# Shaping a nanobody against a Nostoc adhesin-like protein

The target is a surface-adhesin protein E-like domain-containing protein from the cyanobacterium Nostoc linckia, and the sequence here may be one domain of it. Its site combines strands bearing aromatic and aliphatic side chains, several largely polar loops and a little helix.

Target sequence: MSVIAWSFFSFSAWGQRPQENRFLEVANGQNGDRVYVQLDSIKKRNRYGENKVYFSQITLYGQMQLNKSIKSSSSYTADCNNQTLTLHRYATYDASNKLLFNVYYGTPSTPNPPTQKVATDTVGYASWQYVCKQSNEGRR

Starting nanobody: QVQLQESGGGLVQPGGSLRLSCAASGTMSNLIMMGWYRQAPGKERELVASIDLNGKAFYAESVEGRFTISRDNVKNTLYLQMNSLKPEDTAMYYCRDPQFSSWGQGTQVTVSS

Structures and outcomes alike come from computer models of the complex, not from measurement. Numbering runs sequentially along each chain, without an antibody scheme. Each mutant is built on and compared with the current lead, initially the starting nanobody, and every substitution is in the binder.

## CDR2 beside target L66 and F101

What does F to Y at position 58, in CDR2, do?

Result: It is predicted to be harmless, with no gain, so the current lead stays. Either ring rests against target L66 and N67, and the added hydroxyl finds no evident partner.

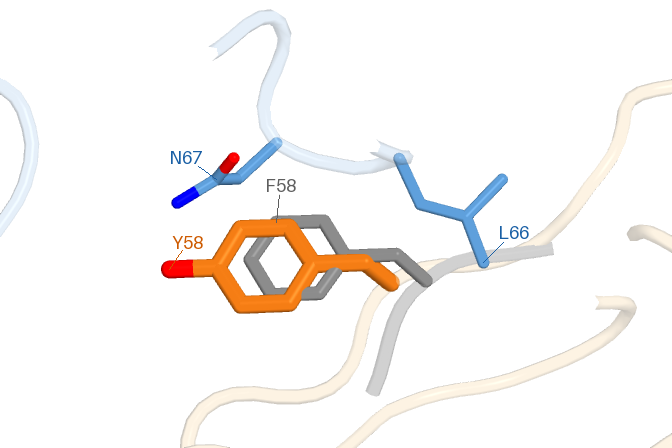
F to Y at position 58 beside target L66 and N67, with the old side chain gray, the new one orange and target residues blue. The close-ups each come from a single predicted structure, whose polar contacts are dashed; the text counts only contacts that most of the models share.

How does D to T at position 52, also in CDR2, fare?

Result: The mutant ranks worse and is dropped. Threonine lies against target F101 as aspartate does, while binder V2 and I32 gain contacts with target Q116 and L87, respectively. These contacts do not explain the loss.

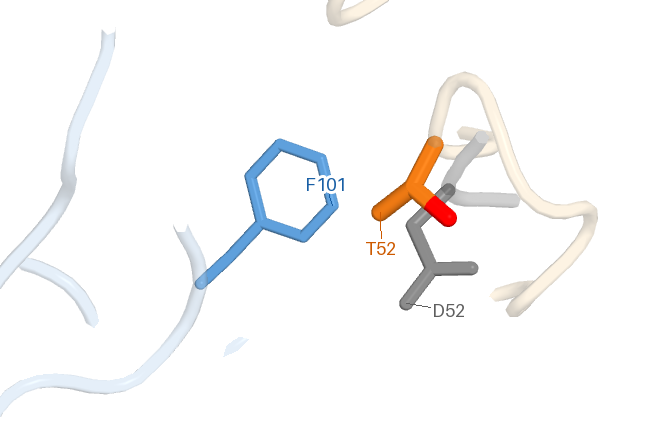
D to T at position 52 beside target F101.

## CDR3 at the target's strands

What follows from Q to V at position 99 with S to D at position 101?

Result: This is a predicted gain, and the mutant becomes the current lead. Like glutamine, V99 meets target Y90 and hydrogen-bonds to target Y76, now through its backbone. Binder D101 grazes target G29, Q30 and V123, where serine has no lasting contact. Binder V2 also gains packing and a backbone hydrogen bond with target Q116. A nonpolar residue may suit the tyrosine surface, but neither substitution is tested alone.

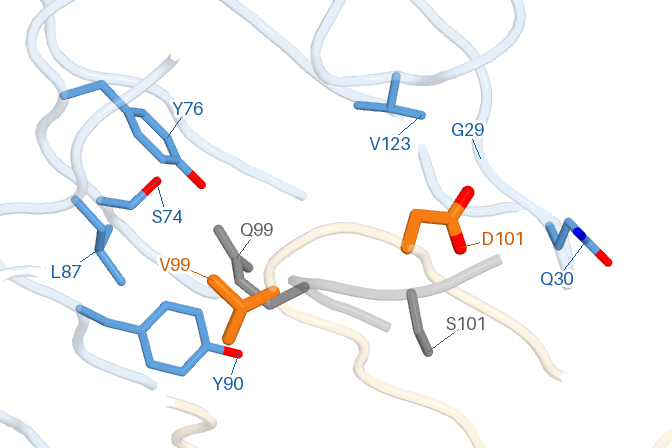
Q to V at position 99 and S to D at position 101, with target Q30, Y76, Y90 and V123.

## The CDRs around target L66, F101 and Q116

In CDR2, what do S to L at position 50 and F to L at position 58 do together?

Result: They bring a large predicted loss and are discarded. L50 presses on target L66, which serine only brushes, while L58 keeps the contacts with target L66 and N67. Binder I32 loses target F101, so added bulk at position 50 may shift the binder.

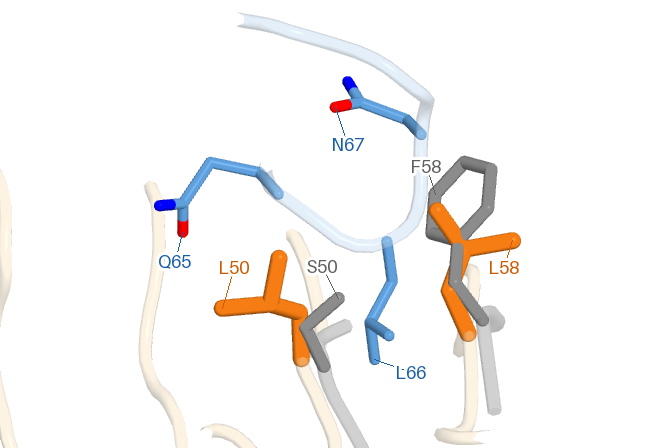
S to L at position 50 and F to L at position 58, with target Q65, L66 and N67.

What about S to Y at position 50, L to Y at position 53 and R to K at position 96?

Result: This mutant is far less likely to bind, by the model, and is rejected. In the current lead, S50 skims target L66, L53 rests on target F101, and R96 in CDR3 forms a salt bridge with target D33. The mutant cannot be placed reliably, so crowding in CDR2 and a disturbed salt bridge remain conjectures.

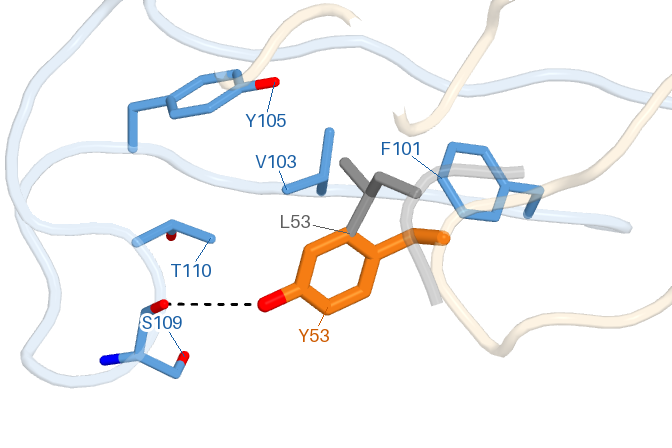
L to Y at position 53, with target F101, V103 and Y105.

How do I to F at position 32, L to S at position 53 and S to G at position 102 combine?

Result: The mutant ranks far worse, and the current lead stands. I32, in CDR1, nestles against target Y90, F101, V103 and Y105, whereas phenylalanine merely grazes Y105. S53 hardly reaches target F101, and position 102 has no stable contact either way. Lost hydrophobic packing is a plausible cause.

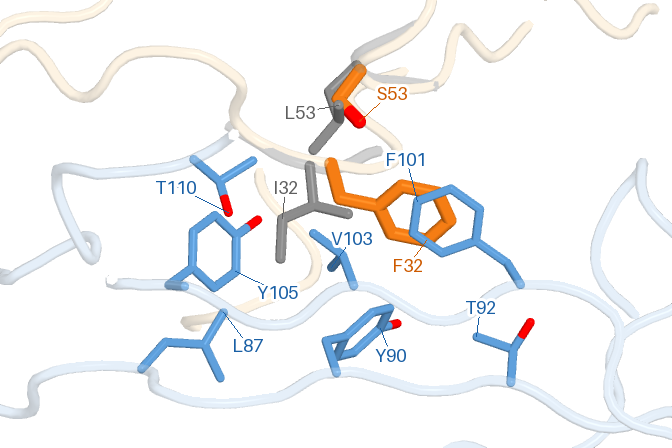
I to F at position 32 and L to S at position 53, with target Y90, F101, V103 and Y105.

What comes of L to V at position 53 with F to H at position 100?

Result: The pair is expected to hurt and is not kept. The shorter V53 only brushes target F101 and V103. In CDR3, H100 retains packing with target Q116 and adds a hydrogen bond to it, but the backbones of binder V2 and V99 lose their bonds to target Q116 and Y76. The new bond apparently cannot offset the other changes.

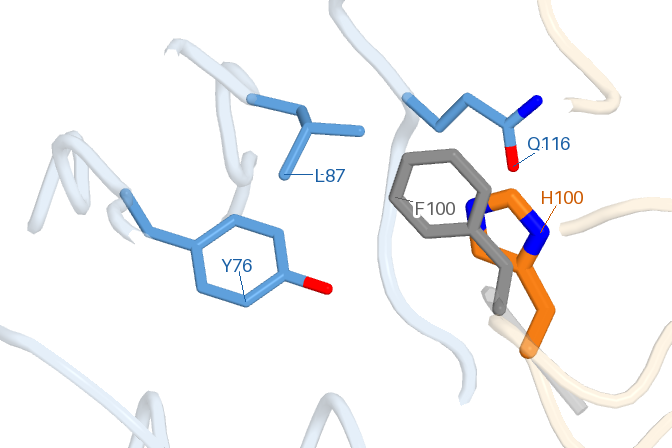
F to H at position 100, with target Y76, L87 and Q116.

## The margins of CDR1 and CDR2

What is the effect of L to I at position 31, in CDR1?

Result: It ranks about the same and is not adopted. Neither isomer holds a contact with the target. Binder N30 loses target P114, and binder V2 its backbone bond to target Q116, suggesting that these contacts are dispensable here.

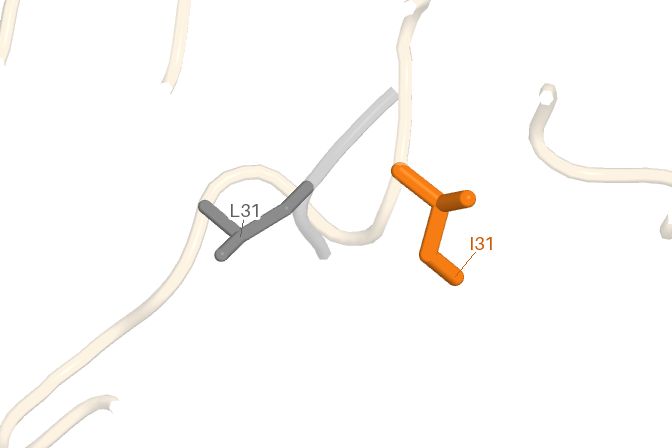
L to I at position 31, with the old binder laid onto the new pose and no target residue near enough to draw.

And N to D at position 54, in CDR2?

Result: The prediction is essentially unchanged, and the current lead stays. Amide and carboxylate both just skim target F101, so the charge probably remains exposed to water. Binder V99 loses its backbone bond to target Y76 at no apparent cost.

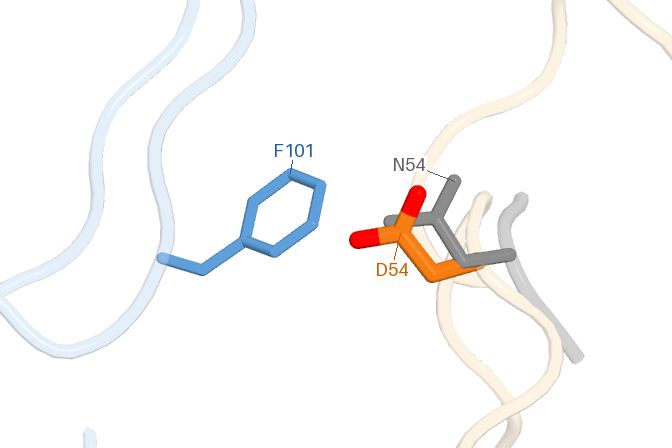
N to D at position 54 beside target F101.

## Hydrophobic surfaces at target L66, L87 and Y90

What happens with M to I at position 28, F to L at position 58 and V to L at position 99?

Result: The mutant is more likely to bind, by the model, and becomes the current lead. Position 28, in CDR1, has no stable contact before or after, and L58 keeps target L66 and N67. L99 gives up valine's backbone bond to target Y76 but spreads its packing from target Y90 to Y76 and L87. Leucine's longer reach may help, though credit cannot be divided among the three.

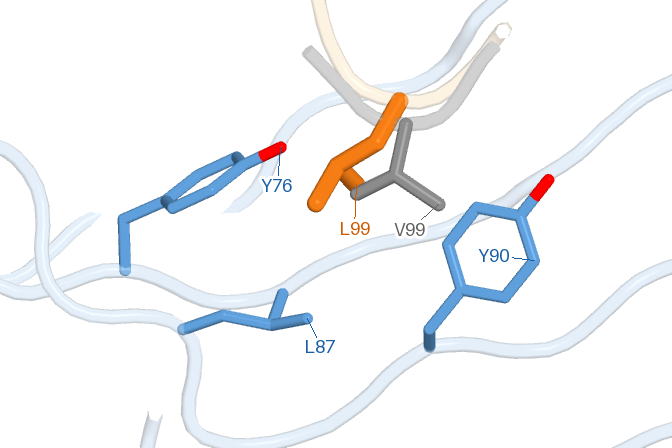
V to L at position 99, with target Y76, L87 and Y90.

How do I to K at position 32, L to R at position 58 and Y to L at position 59 fare?

Result: They are predicted to be very harmful and are dropped. No trustworthy pose emerges. In the current lead, I32 meets target L87, Y90, F101 and V103, L58 meets target L66 and N67, and Y59 grazes L66. Placing charges against such largely nonpolar surfaces is probably costly.

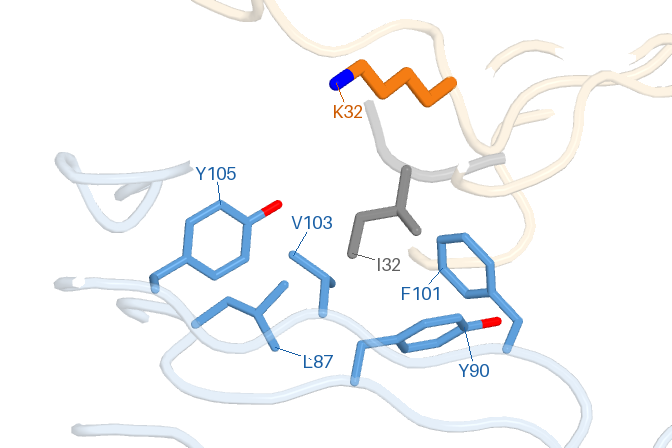
I to K at position 32, laid onto the earlier design's pose, with target L87, Y90, F101 and V103.

What does M to L at position 33, in CDR1, do?

Result: It gives a predicted loss, so methionine stays. Leucine keeps target F101 and adds target Y90, but neighboring binder I32 loses target L87. The branched side chain may fit less easily than flexible methionine.

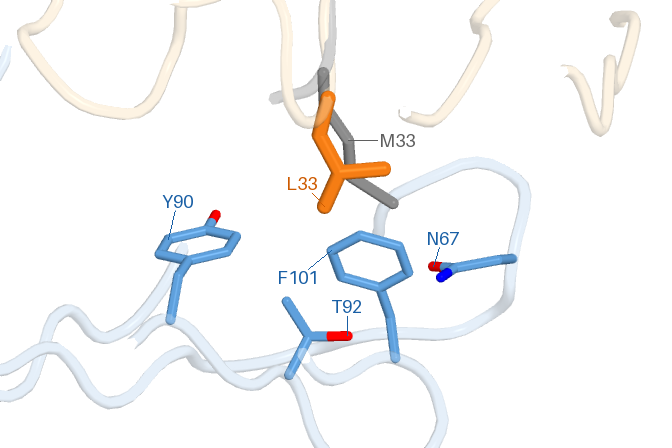
M to L at position 33, with target N67, Y90, T92 and F101.

What if M to L at position 33 comes with Y to R at position 59?

Result: This also ranks worse than the current lead and is set aside. L33 gives up methionine's packing with target F101 and only skims target Q65 and Y90. R59, like tyrosine, brushes target L66. Binder I32 again loses target L87, consistent with L33 unsettling its neighbor.

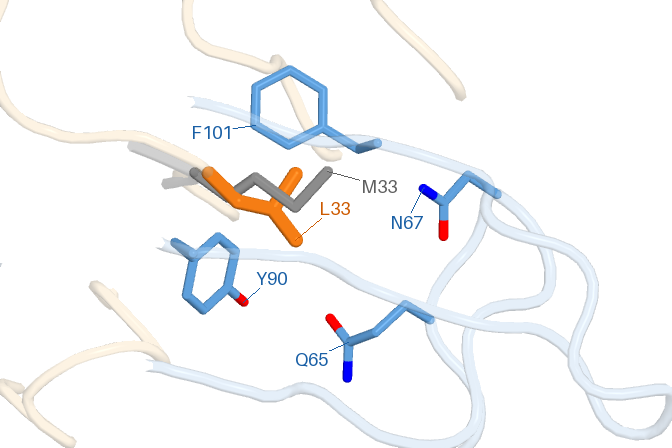
M to L at position 33, with target Q65, N67, Y90 and F101.

## The target's loops at L66 and Q30

What follows from D to T at position 52 with L to Y at position 58?

Result: The pair is predicted to be harmful and is not retained. Position 52 still meets target F101, and position 58 target L66 and N67. Farther away, the binder gains contacts with target Q30 but loses some with target Y76, L87 and T122, hinting at a less favorable seating.

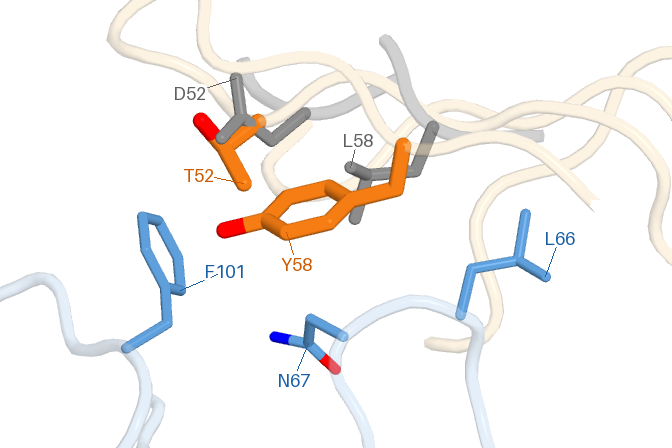
D to T at position 52 and L to Y at position 58, with target L66, N67 and F101.

What about N to L at position 30, S to D at position 50 and D to N at position 101?

Result: A large predicted loss leaves the current lead in place. L30, in CDR1, loses asparagine's contact with target P114. D50 presses a charge against nonpolar target L66, which is probably unfavorable. N101 keeps target V123 but loses aspartate's packing with target G29 and its hydrogen bond to the backbone of target Q30. Removing a like charge near target D33 does not rescue the combination.

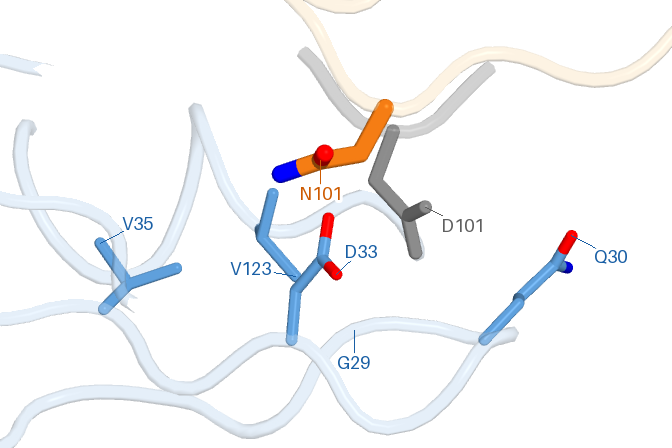
D to N at position 101, with target G29, Q30, D33 and V123.

How does L to Y at position 58 fare alone?

Result: It is expected to hurt, so leucine stays. Both residues lie against target L66 and N67. Binder W103 gains a hydrogen bond to target Q30, while binder Q1, V2 and F100 lose contacts with target T122, Q116 and Y76, respectively. The larger ring may tilt the binder, which is compatible with tyrosine earlier matching the similarly bulky phenylalanine.

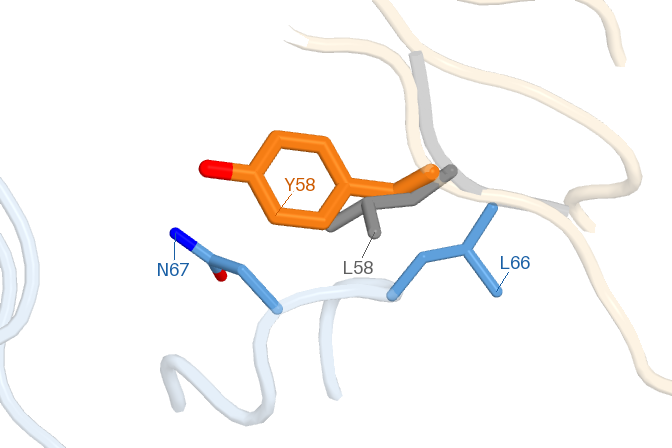
L to Y at position 58 beside target L66 and N67.

## CDR1 against target Y90 and F101

What is the effect of I to P at position 32?

Result: The mutant ranks better and becomes the current lead. Proline retains target L87, Y90 and F101 while giving up V103. Binder N30 gains a hydrogen bond to the backbone of target N112, and binder L31 and V2 settle against target P114 and Q116, respectively. Proline's ring restricts the backbone and may hold CDR1 in a shape that favors its neighbors' contacts.

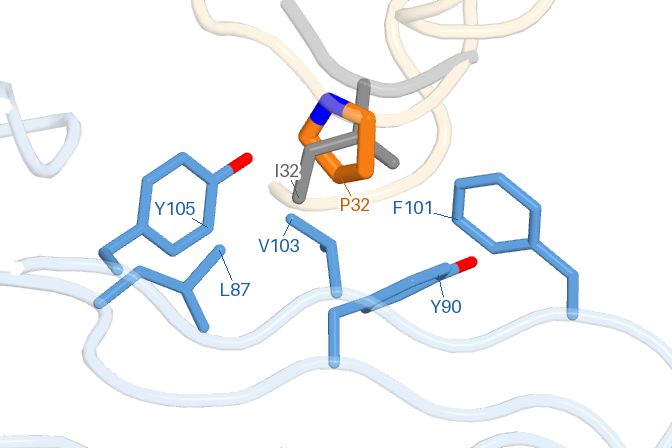
I to P at position 32, with target L87, Y90, F101 and V103.

What comes of P to R at position 32, L to S at position 53 and D to N at position 101?

Result: By the model, this mutant is far less likely to bind, and it is discarded. It replaces proline's hydrophobic packing, L53's light touch on target V103, Y105 and T110, and the aspartate bonded to target Q30. No reliable pose shows the new contacts, but arginine, like lysine, may be ill suited to the nonpolar patch.

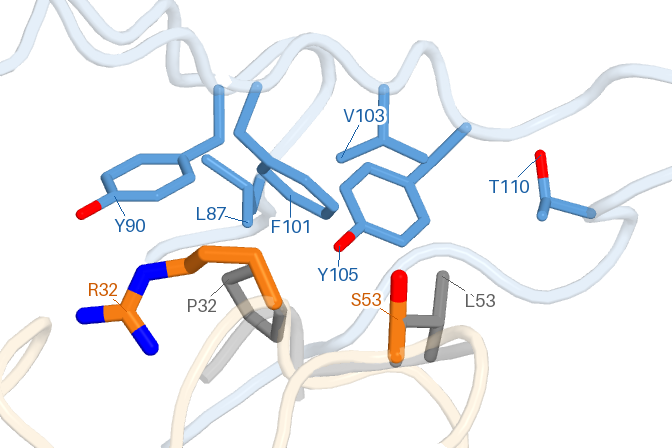
P to R at position 32 and L to S at position 53, with target L87, Y90, F101 and Y105.

## The whole interface

The best design is the lead that carries P32, and it ranks far better than the start. Its net substitutions are M to I at position 28, I to P at 32, F to L at 58, Q to L at 99 and S to D at 101.

Final nanobody: QVQLQESGGGLVQPGGSLRLSCAASGTISNLPMMGWYRQAPGKERELVASIDLNGKALYAESVEGRFTISRDNVKNTLYLQMNSLKPEDTAMYYCRDPLFDSWGQGTQVTVSS

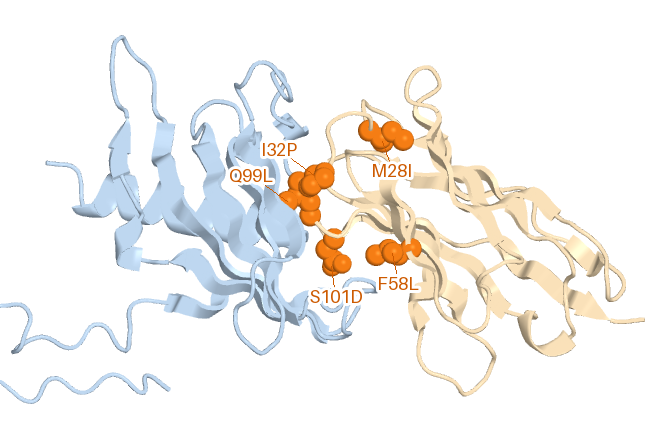
The final complex, with the target pale blue, the binder pale orange and side chains that differ from the start as orange spheres.

The predictions favor nonpolar side chains of moderate size against target L87, Y90 and F101. Proline at binder position 32 and methionine at 33 are supported by single substitutions, while leucine at 99 is supported only in combination. Against target L66 and N67, leucine at binder position 58 does better than tyrosine, and beside target F101, aspartate at 52 does better than threonine.

Around this core, the modelled interface has binder F100 against target Y76 and Q116, binder R96 paired with target D33, and binder D101 bonded to the backbone of target Q30 despite the nearby like charge. Binder positions 31 and 54 tolerate the close analogues tried.

The predictions argue against charged or aromatic residues at binder position 32, enlarging S50 and replacing L53, although each warning rests on mutants with several substitutions. Overall, they favor a snug hydrophobic center with its surrounding polar contacts preserved.